Biochemist: The target is an HPF/RaiA family ribosome-associated protein from Silanimonas: MRIDLLHRHHPRHADLHDAVLRRALRLLGRVADRIEGLAVSVADLNGPKGGIDRQCQVGAKLRDGRMLHVRARSSEIGKAIDAALHKLSRRIVCDQQRRHSLRRHARSPADRAMATR

The starting binder is a nanobody: QVQLQESGGGLVQAGGSLRLSCTTSGFTSPNGVLSWFRQAPGEEREFVGAIGRSSGATDYADSVKGRFTISRDNAKNTFYLQMNSLKTEDTAVYYCAALDYLAASPLKIIAKNYWGQGTQVTVSS

Computed backbone of the complex, before any changes:
């Protein structure tokens, strides 16, 4: 699993990079074998105004060729990161369960997603 | 290129202790993350714990908190998993892993994950 971390409009924190990488291993560890690459982008959308203005976007390239993208916002960057990574983990797990049952059903969310791209 | 080698696996009774070692080489910077994962037969690989190479900050899976401790010896390029109060559920192949820092700008880091070969830990009742 390759991880690309990009942060924009956020004050530099040397420990942020370490924390993002550790959180990615913790929250995605069960699905790590399915992920070829991960791109993490963190940003402060409002700057000095505050509020729910921290965003984390995560894109994943899976080893089967699919691309997933999730985002989350929070007033705290750590919470935004955790929420985004958790969403991604759940989508990968749910997709595994759908693929297990795909042989039994003609229509699946994956087929609809491919049809709309 | 990062290379990882685990050692110290074996058979141990429930309630016992075991220490795994992972020797590392080939990091491109002093930064990165060292971690342990495990995989039981028929299951997917799961996170056990991680330590920041620069920060020394640790994270653990809930299932091992209070029982397992990650430590490092930078002089020996080695990090450890101390496993105490072992349970039969801890039986798995244990892998060390590393995220190495490949490239950066002030706004971006690229890291790559590397895996060891794995070492078997078997906890008998």
């Amino acid at each position: 699993m390759r991880i690309d971390l990009l942060h924009r409009h956020h004050p530099r924190h040397a420990d942020l990079h370490d924390a993002v990488l550790r959180r990615a291993l913790r929250l995605l560890g069960r699905v790590a074998d399915r992920i070829e690459g991960l791109a993490v982008s963190v940003a402060d959308l409002n700057g000095p105004k505050g509020g729910i203005d921290r965003q984390c976007q995560v894109g994943a390239k899976l080893r089967d060729g699919r691309m997933l993208h999730v985002r989350a916002r929070s007033s705290e960057i750590g919470k935004a990161i955790d929420a985004a990574l958790h969403k991604l983990s759940r989508r990968i797990v749910c997709d595994q369960q759908r693929r297990h049952s795909l042989r039994r059903h003609a229509r699946s969310p994956a087929d609809r997603a491919m049809a709309t791209r | 290129q990062v290379q990882l080698q685990e050692s110290g696996g074996g058979l141990v009774q429930a309630g016992g202790s075991l220490r795994l070692s992972c020797t590392t080489s080939g990091f491109t910077s002093p930064n990165g993350v060292l971690s342990w994962f495990r995989q039981a037969p028929g299951e997917e690989r799961e996170f056990v714990g991680a330590i920041g190479r620069s920060s020394g900050a640790t994270d653990y899976a809930d299932s091992v908190k209070g029982r397992f401790t990650i430590s490092r010896d930078n002089a020996k390029n080695t990090f450890y998993l101390q496993m105490n109060s072992l349970k039969t559920e801890d039986t798995a192949v244990y892998y060390c892993a590393a995220l190495d820092y490949l490239a950066a700008s002030p706004l971006k880091i690229i890291a790559k994950n590397y895996w060891g070969q794995g070492t078997q830990v078997t906890v008998s009742s």

Where do they meet?

Structural biologist: The binder's CDR3 pairs backbone to backbone with the target's first strand, along the stretch from M1 to H7. Its other loops and framework cover a target helix bearing hydrophobic L21 and L25 and charged D18 and R22. Numbering is sequential along each chain, not by an antibody scheme. All structures and effects here are computed predictions, not measurements.

Biochemist: What does S55D/I109P do?

Structural biologist: It is predicted to be neutral, so the start remains the running best. In CDR2, D55 trades serine's hydrogen bond to target D18 for a salt bridge with target R22, but nearby target D15 and D18 may repel it. In CDR3, P109 keeps the backbone bond to target L5 and the packing against target H17.

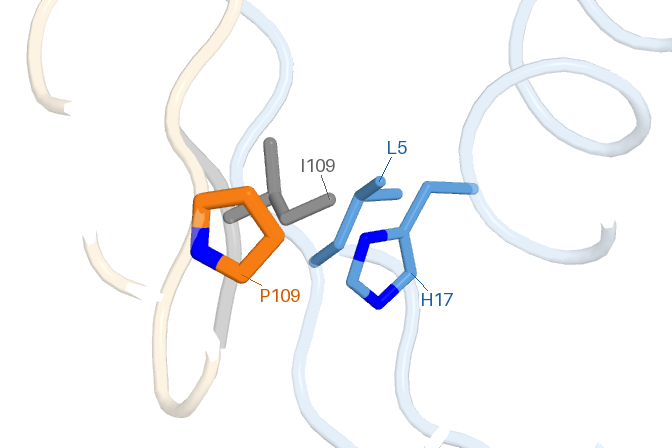
I109P beside target L5 and H17, with the old side chain gray, the new one orange and target residues blue. These views use one predicted model apiece and draw its polar contacts as dashes; the discussion ignores those that don't recur across predictions.

Biochemist: And I109V?

Structural biologist: Predicted affinity is much higher, and this mutant becomes the running best. Valine keeps isoleucine's contacts with target L5 and H17. Nearby, binder S105 gains a backbone hydrogen bond to target H17, and binder P106 meets target H10 while losing its bond to target H7. The smaller side chain may let CDR3 settle differently, though the contacts hardly explain so large a gain.

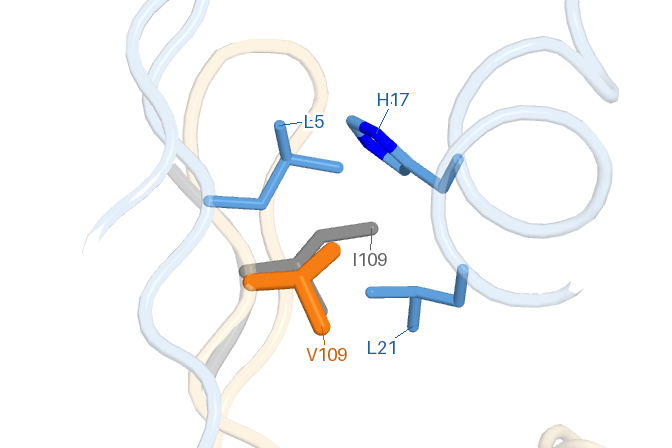
I109V with target L5, H17 and L21.

Biochemist: What about P106D, also in CDR3?

Structural biologist: It is predicted to be strongly deleterious. Aspartate forms a salt bridge with target R12 and a backbone bond to target H7, but the loop loses its hydrogen bonds to target H17 and its packing against target H9 and H10. Proline's rigid ring probably holds a shape worth more than the new charge pair.

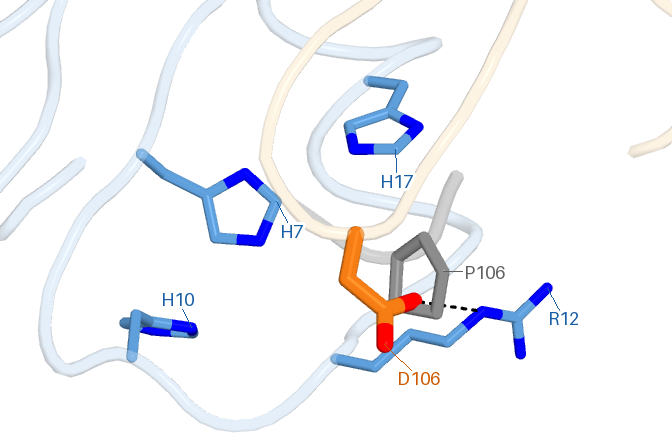
P106D with target H7, H10, R12 and H17.

Biochemist: And S105D, next door?

Structural biologist: Predicted affinity is far lower. Serine made a backbone hydrogen bond to target H17, whereas the mutant cannot be placed reliably on the target. The added charge might disturb the loop, but that is conjecture.

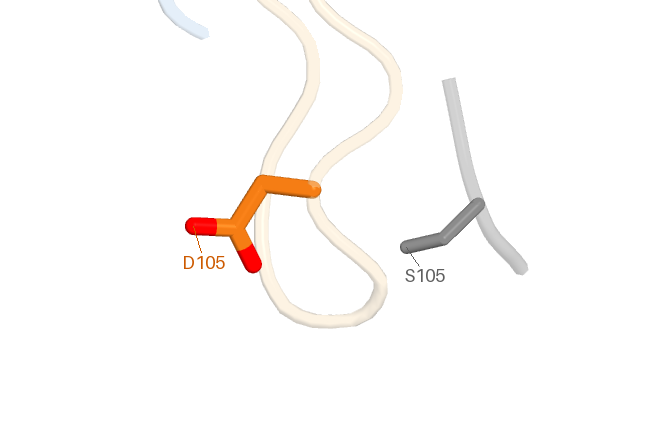
S105D laid onto the earlier design's pose.

Biochemist: How does P106S/A111D fare?

Structural biologist: The pair is predicted to be strongly deleterious, with no dependable binding mode. It removes the proline that touched target H10 and puts a charge where binder A111 pairs with hydrophobic target I3. Either mutation could be responsible.

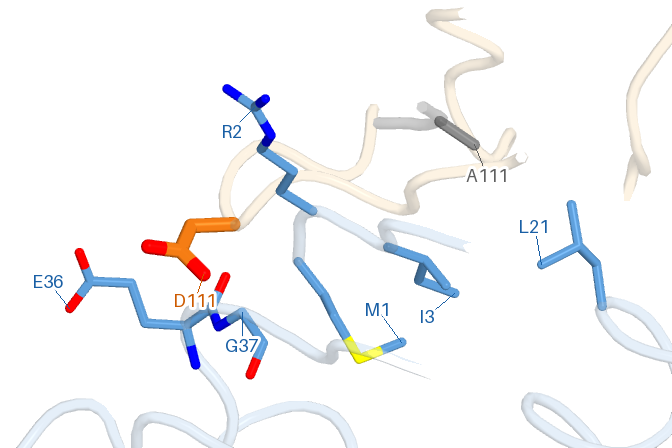
A111D laid onto the earlier design's pose, near target M1, R2, I3 and L21.

Biochemist: What happens with L107N/N113W?

Structural biologist: Predicted affinity is higher, and both mutations join I109V in the running best. These CDR3 positions keep their backbone bonds, to target H7 and M1 respectively. N107 gives up leucine's packing against target H9 and H10. Where N113 touched only target M1, tryptophan also spreads over target A24, L25, L28, G29 and A32. Covering that nonpolar helix face plausibly helps, although neither mutation is tested alone.

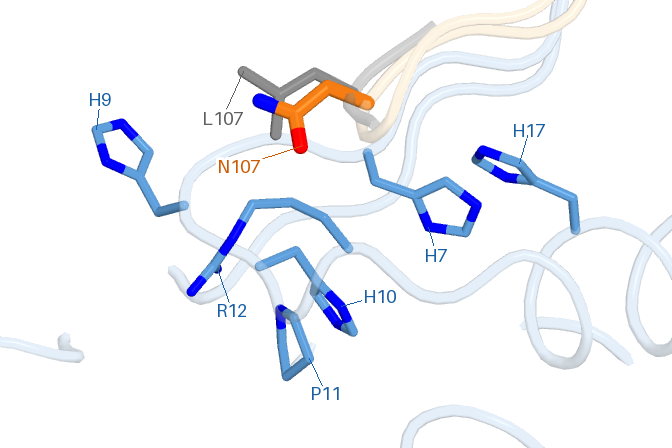
L107N with target residues including H7, H9 and H10.

Biochemist: And Y101V?

Structural biologist: Predicted affinity is about the same, so the running best keeps tyrosine. This CDR3 residue loses its hydrogen bond to target D18 and now only grazes target L21. Binder V33 and A111 pick up contact with that leucine, which may compensate.

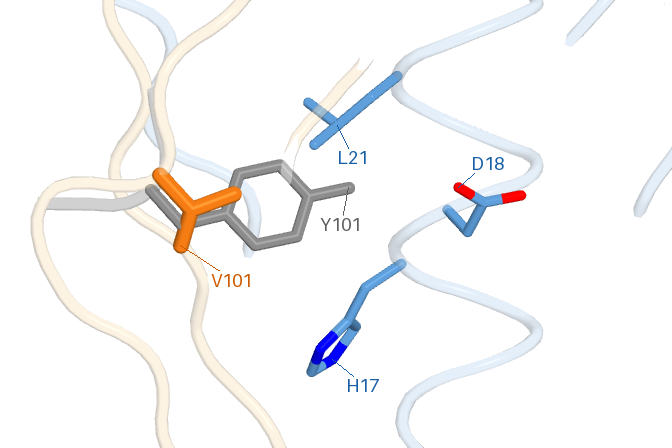
Y101V with target H17, D18 and L21.

Biochemist: What does L99F do?

Structural biologist: It is predicted to be deleterious. Binder L99, in CDR3, rests against target L21 and L25. Phenylalanine keeps both and also reaches target I3, so lost contacts are not the explanation. Perhaps the rigid ring fits this hydrophobic patch less comfortably.

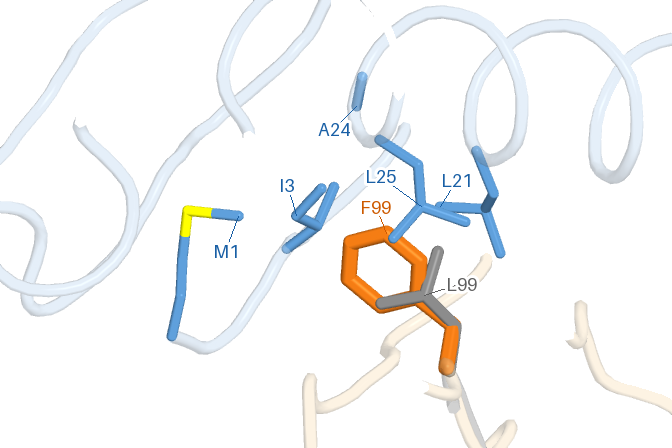
L99F with target M1, I3, L21, A24 and L25.

Biochemist: And L99V at the same position?

Structural biologist: Predicted affinity is again lower than for the running best. Valine still touches target L21 and L25 but, being shorter, may fill the space less well. Together, the two mutants suggest a preference for leucine's size.

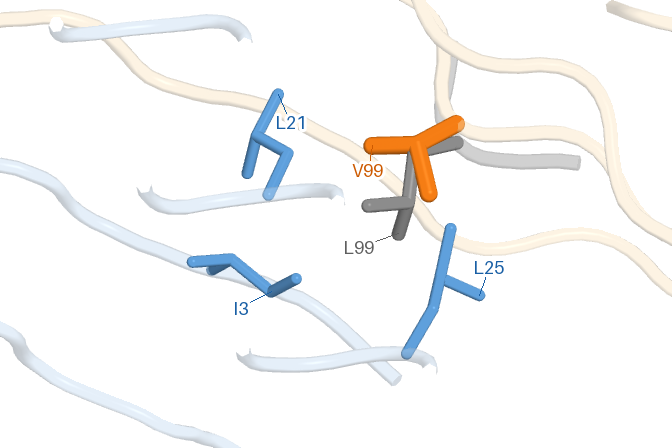
L99V with target I3, L21 and L25.

Biochemist: What about V33E/L99V?

Structural biologist: That mutant is predicted to be strongly deleterious, and no trustworthy complex emerges. Binder V33, in CDR1, lay against target R22 and L25. Since L99V alone costs less, glutamate seems to add damage, probably because burying a carboxylate beside leucine is expensive even with an arginine nearby.

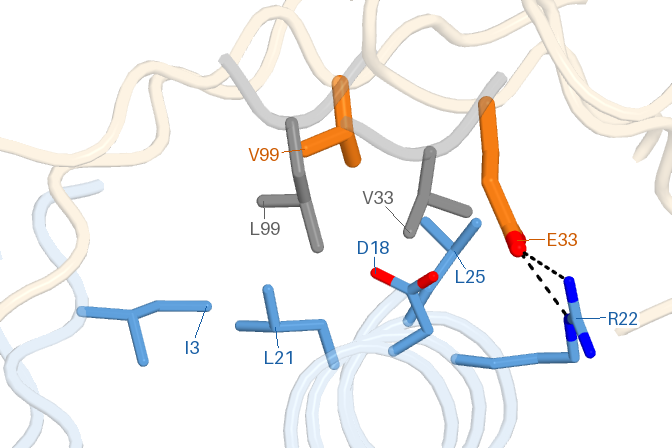
V33E/L99V with target I3, D18, L21, R22 and L25.

Biochemist: How does A111L come out?

Structural biologist: Its predicted affinity is lower. Leucine reaches target L21, but the binder shifts, and this position's backbone partner switches from target I3 to target L38. Binder V33, S35 and F47 each lose a contact with the helix. The original strand pairing appears to leave room only for a small side chain.

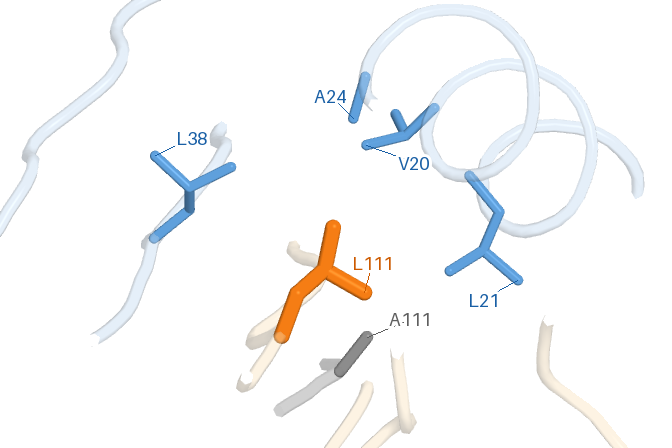
A111L with target V20, L21, A24 and L38, the old binder laid onto the new pose.

Biochemist: And G32R/S55W?

Structural biologist: Predicted affinity is much lower. In CDR1, G32 just brushed target D18, while S55 in CDR2 hydrogen-bonded to it. Neither bulky replacement finds a stable partner, and binder F37 loses touch with target L25. The loops may accommodate such bulk poorly, but the two effects cannot be separated.

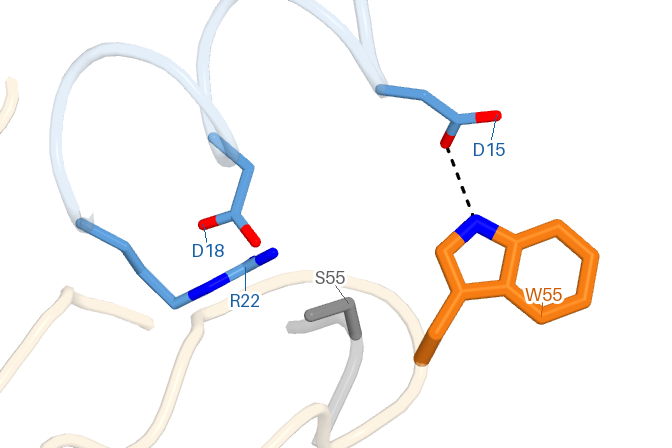
S55W with target D15, D18 and R22.

Biochemist: What happens with A57R/Y101V?

Structural biologist: It is predicted to be beneficial, and both mutations enter the running best. In CDR2, A57 scarcely reached target R22. Arginine lies along that residue, despite their like charges, and forms a salt bridge with target D15. V101 again gives up the hydrogen bond to target D18. Because Y101V alone is predicted to be neutral, the gain likely comes from A57R, presumably through its new charge pair.

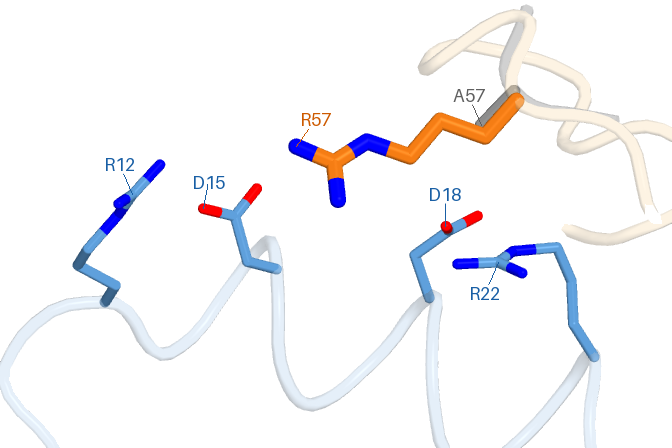
A57R with target R12, D15, D18 and R22.

Biochemist: And L99I/N107Y?

Structural biologist: Predicted affinity is essentially unchanged, so neither is carried forward. Isoleucine, the same size as leucine, holds target L21 and L25 while losing target I3. Y107 loses asparagine's packing against target H7 but retains the backbone bond, which may matter more there than the side chain.

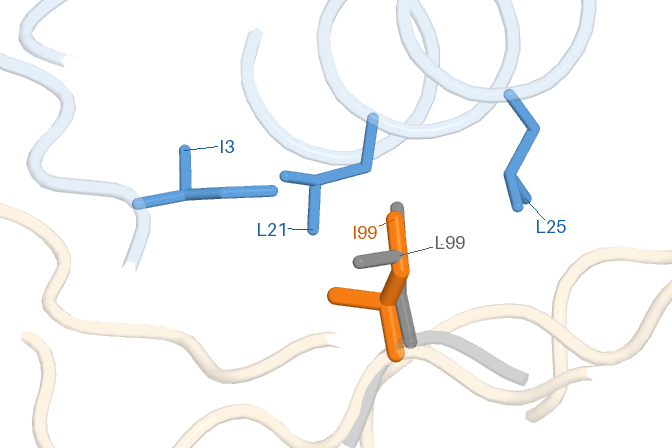
L99I with target I3, L21 and L25.

Biochemist: What does D59A do?

Structural biologist: It is predicted to be deleterious. Alanine removes this CDR2 position's salt bridge with target R22 and makes no lasting contact in return. Binder R57 also stops packing against that arginine, so the aspartate may help the two positive charges sit together.

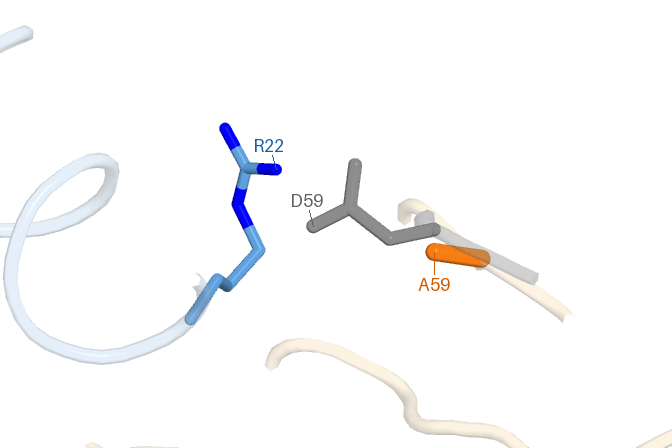
D59A with target R22.

Biochemist: Which design is best overall?

Structural biologist: The A57R/Y101V/L107N/I109V/N113W mutant, with a confidently modelled interface and far higher predicted affinity than the start: QVQLQESGGGLVQAGGSLRLSCTTSGFTSPNGVLSWFRQAPGEEREFVGAIGRSSGRTDYADSVKGRFTISRDNAKNTFYLQMNSLKTEDTAVYYCAALDVLAASPNKVIAKWYWGQGTQVTVSS

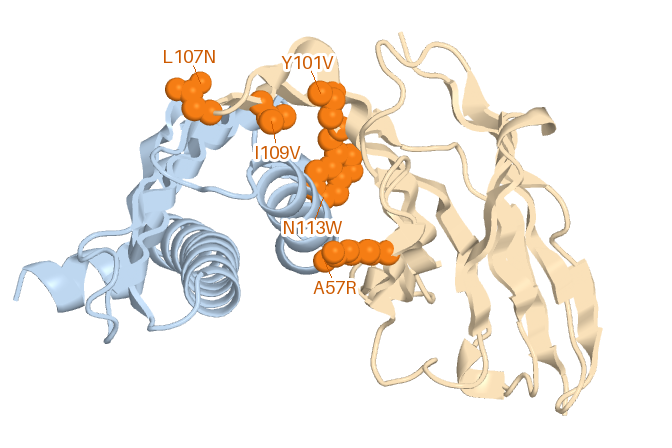
The whole final complex, with the target pale blue, the binder pale orange and side chains that differ from the start as orange spheres.

Biochemist: So what does this target want from a binder?

Structural biologist: The predictions favor a CDR3 that pairs with the target's first strand through the backbones of binder residues 107, 109, 111 and 113. Valine is preferred to isoleucine at 109, alanine suits 111, and proline suits 106, while 107 seems tolerant.

Against the target's helix, they favor hydrophobic cover: binder V33, F37 and F47, a leucine-sized side chain at 99, and probably tryptophan at 113. The binder's tyrosine at 101 is dispensable. At the charged edge, they favor binder R57 opposite target D15 and binder D59 opposite target R22, with the small binder S55 bonding to target D18.

They disfavor aspartate at binder positions 105 and 106, leucine at 111, phenylalanine or valine at 99, and losing the acid at 59. Acidic residues at 33 or 111 and bulky ones at 32 and 55 also look risky, though that evidence comes only from double mutants.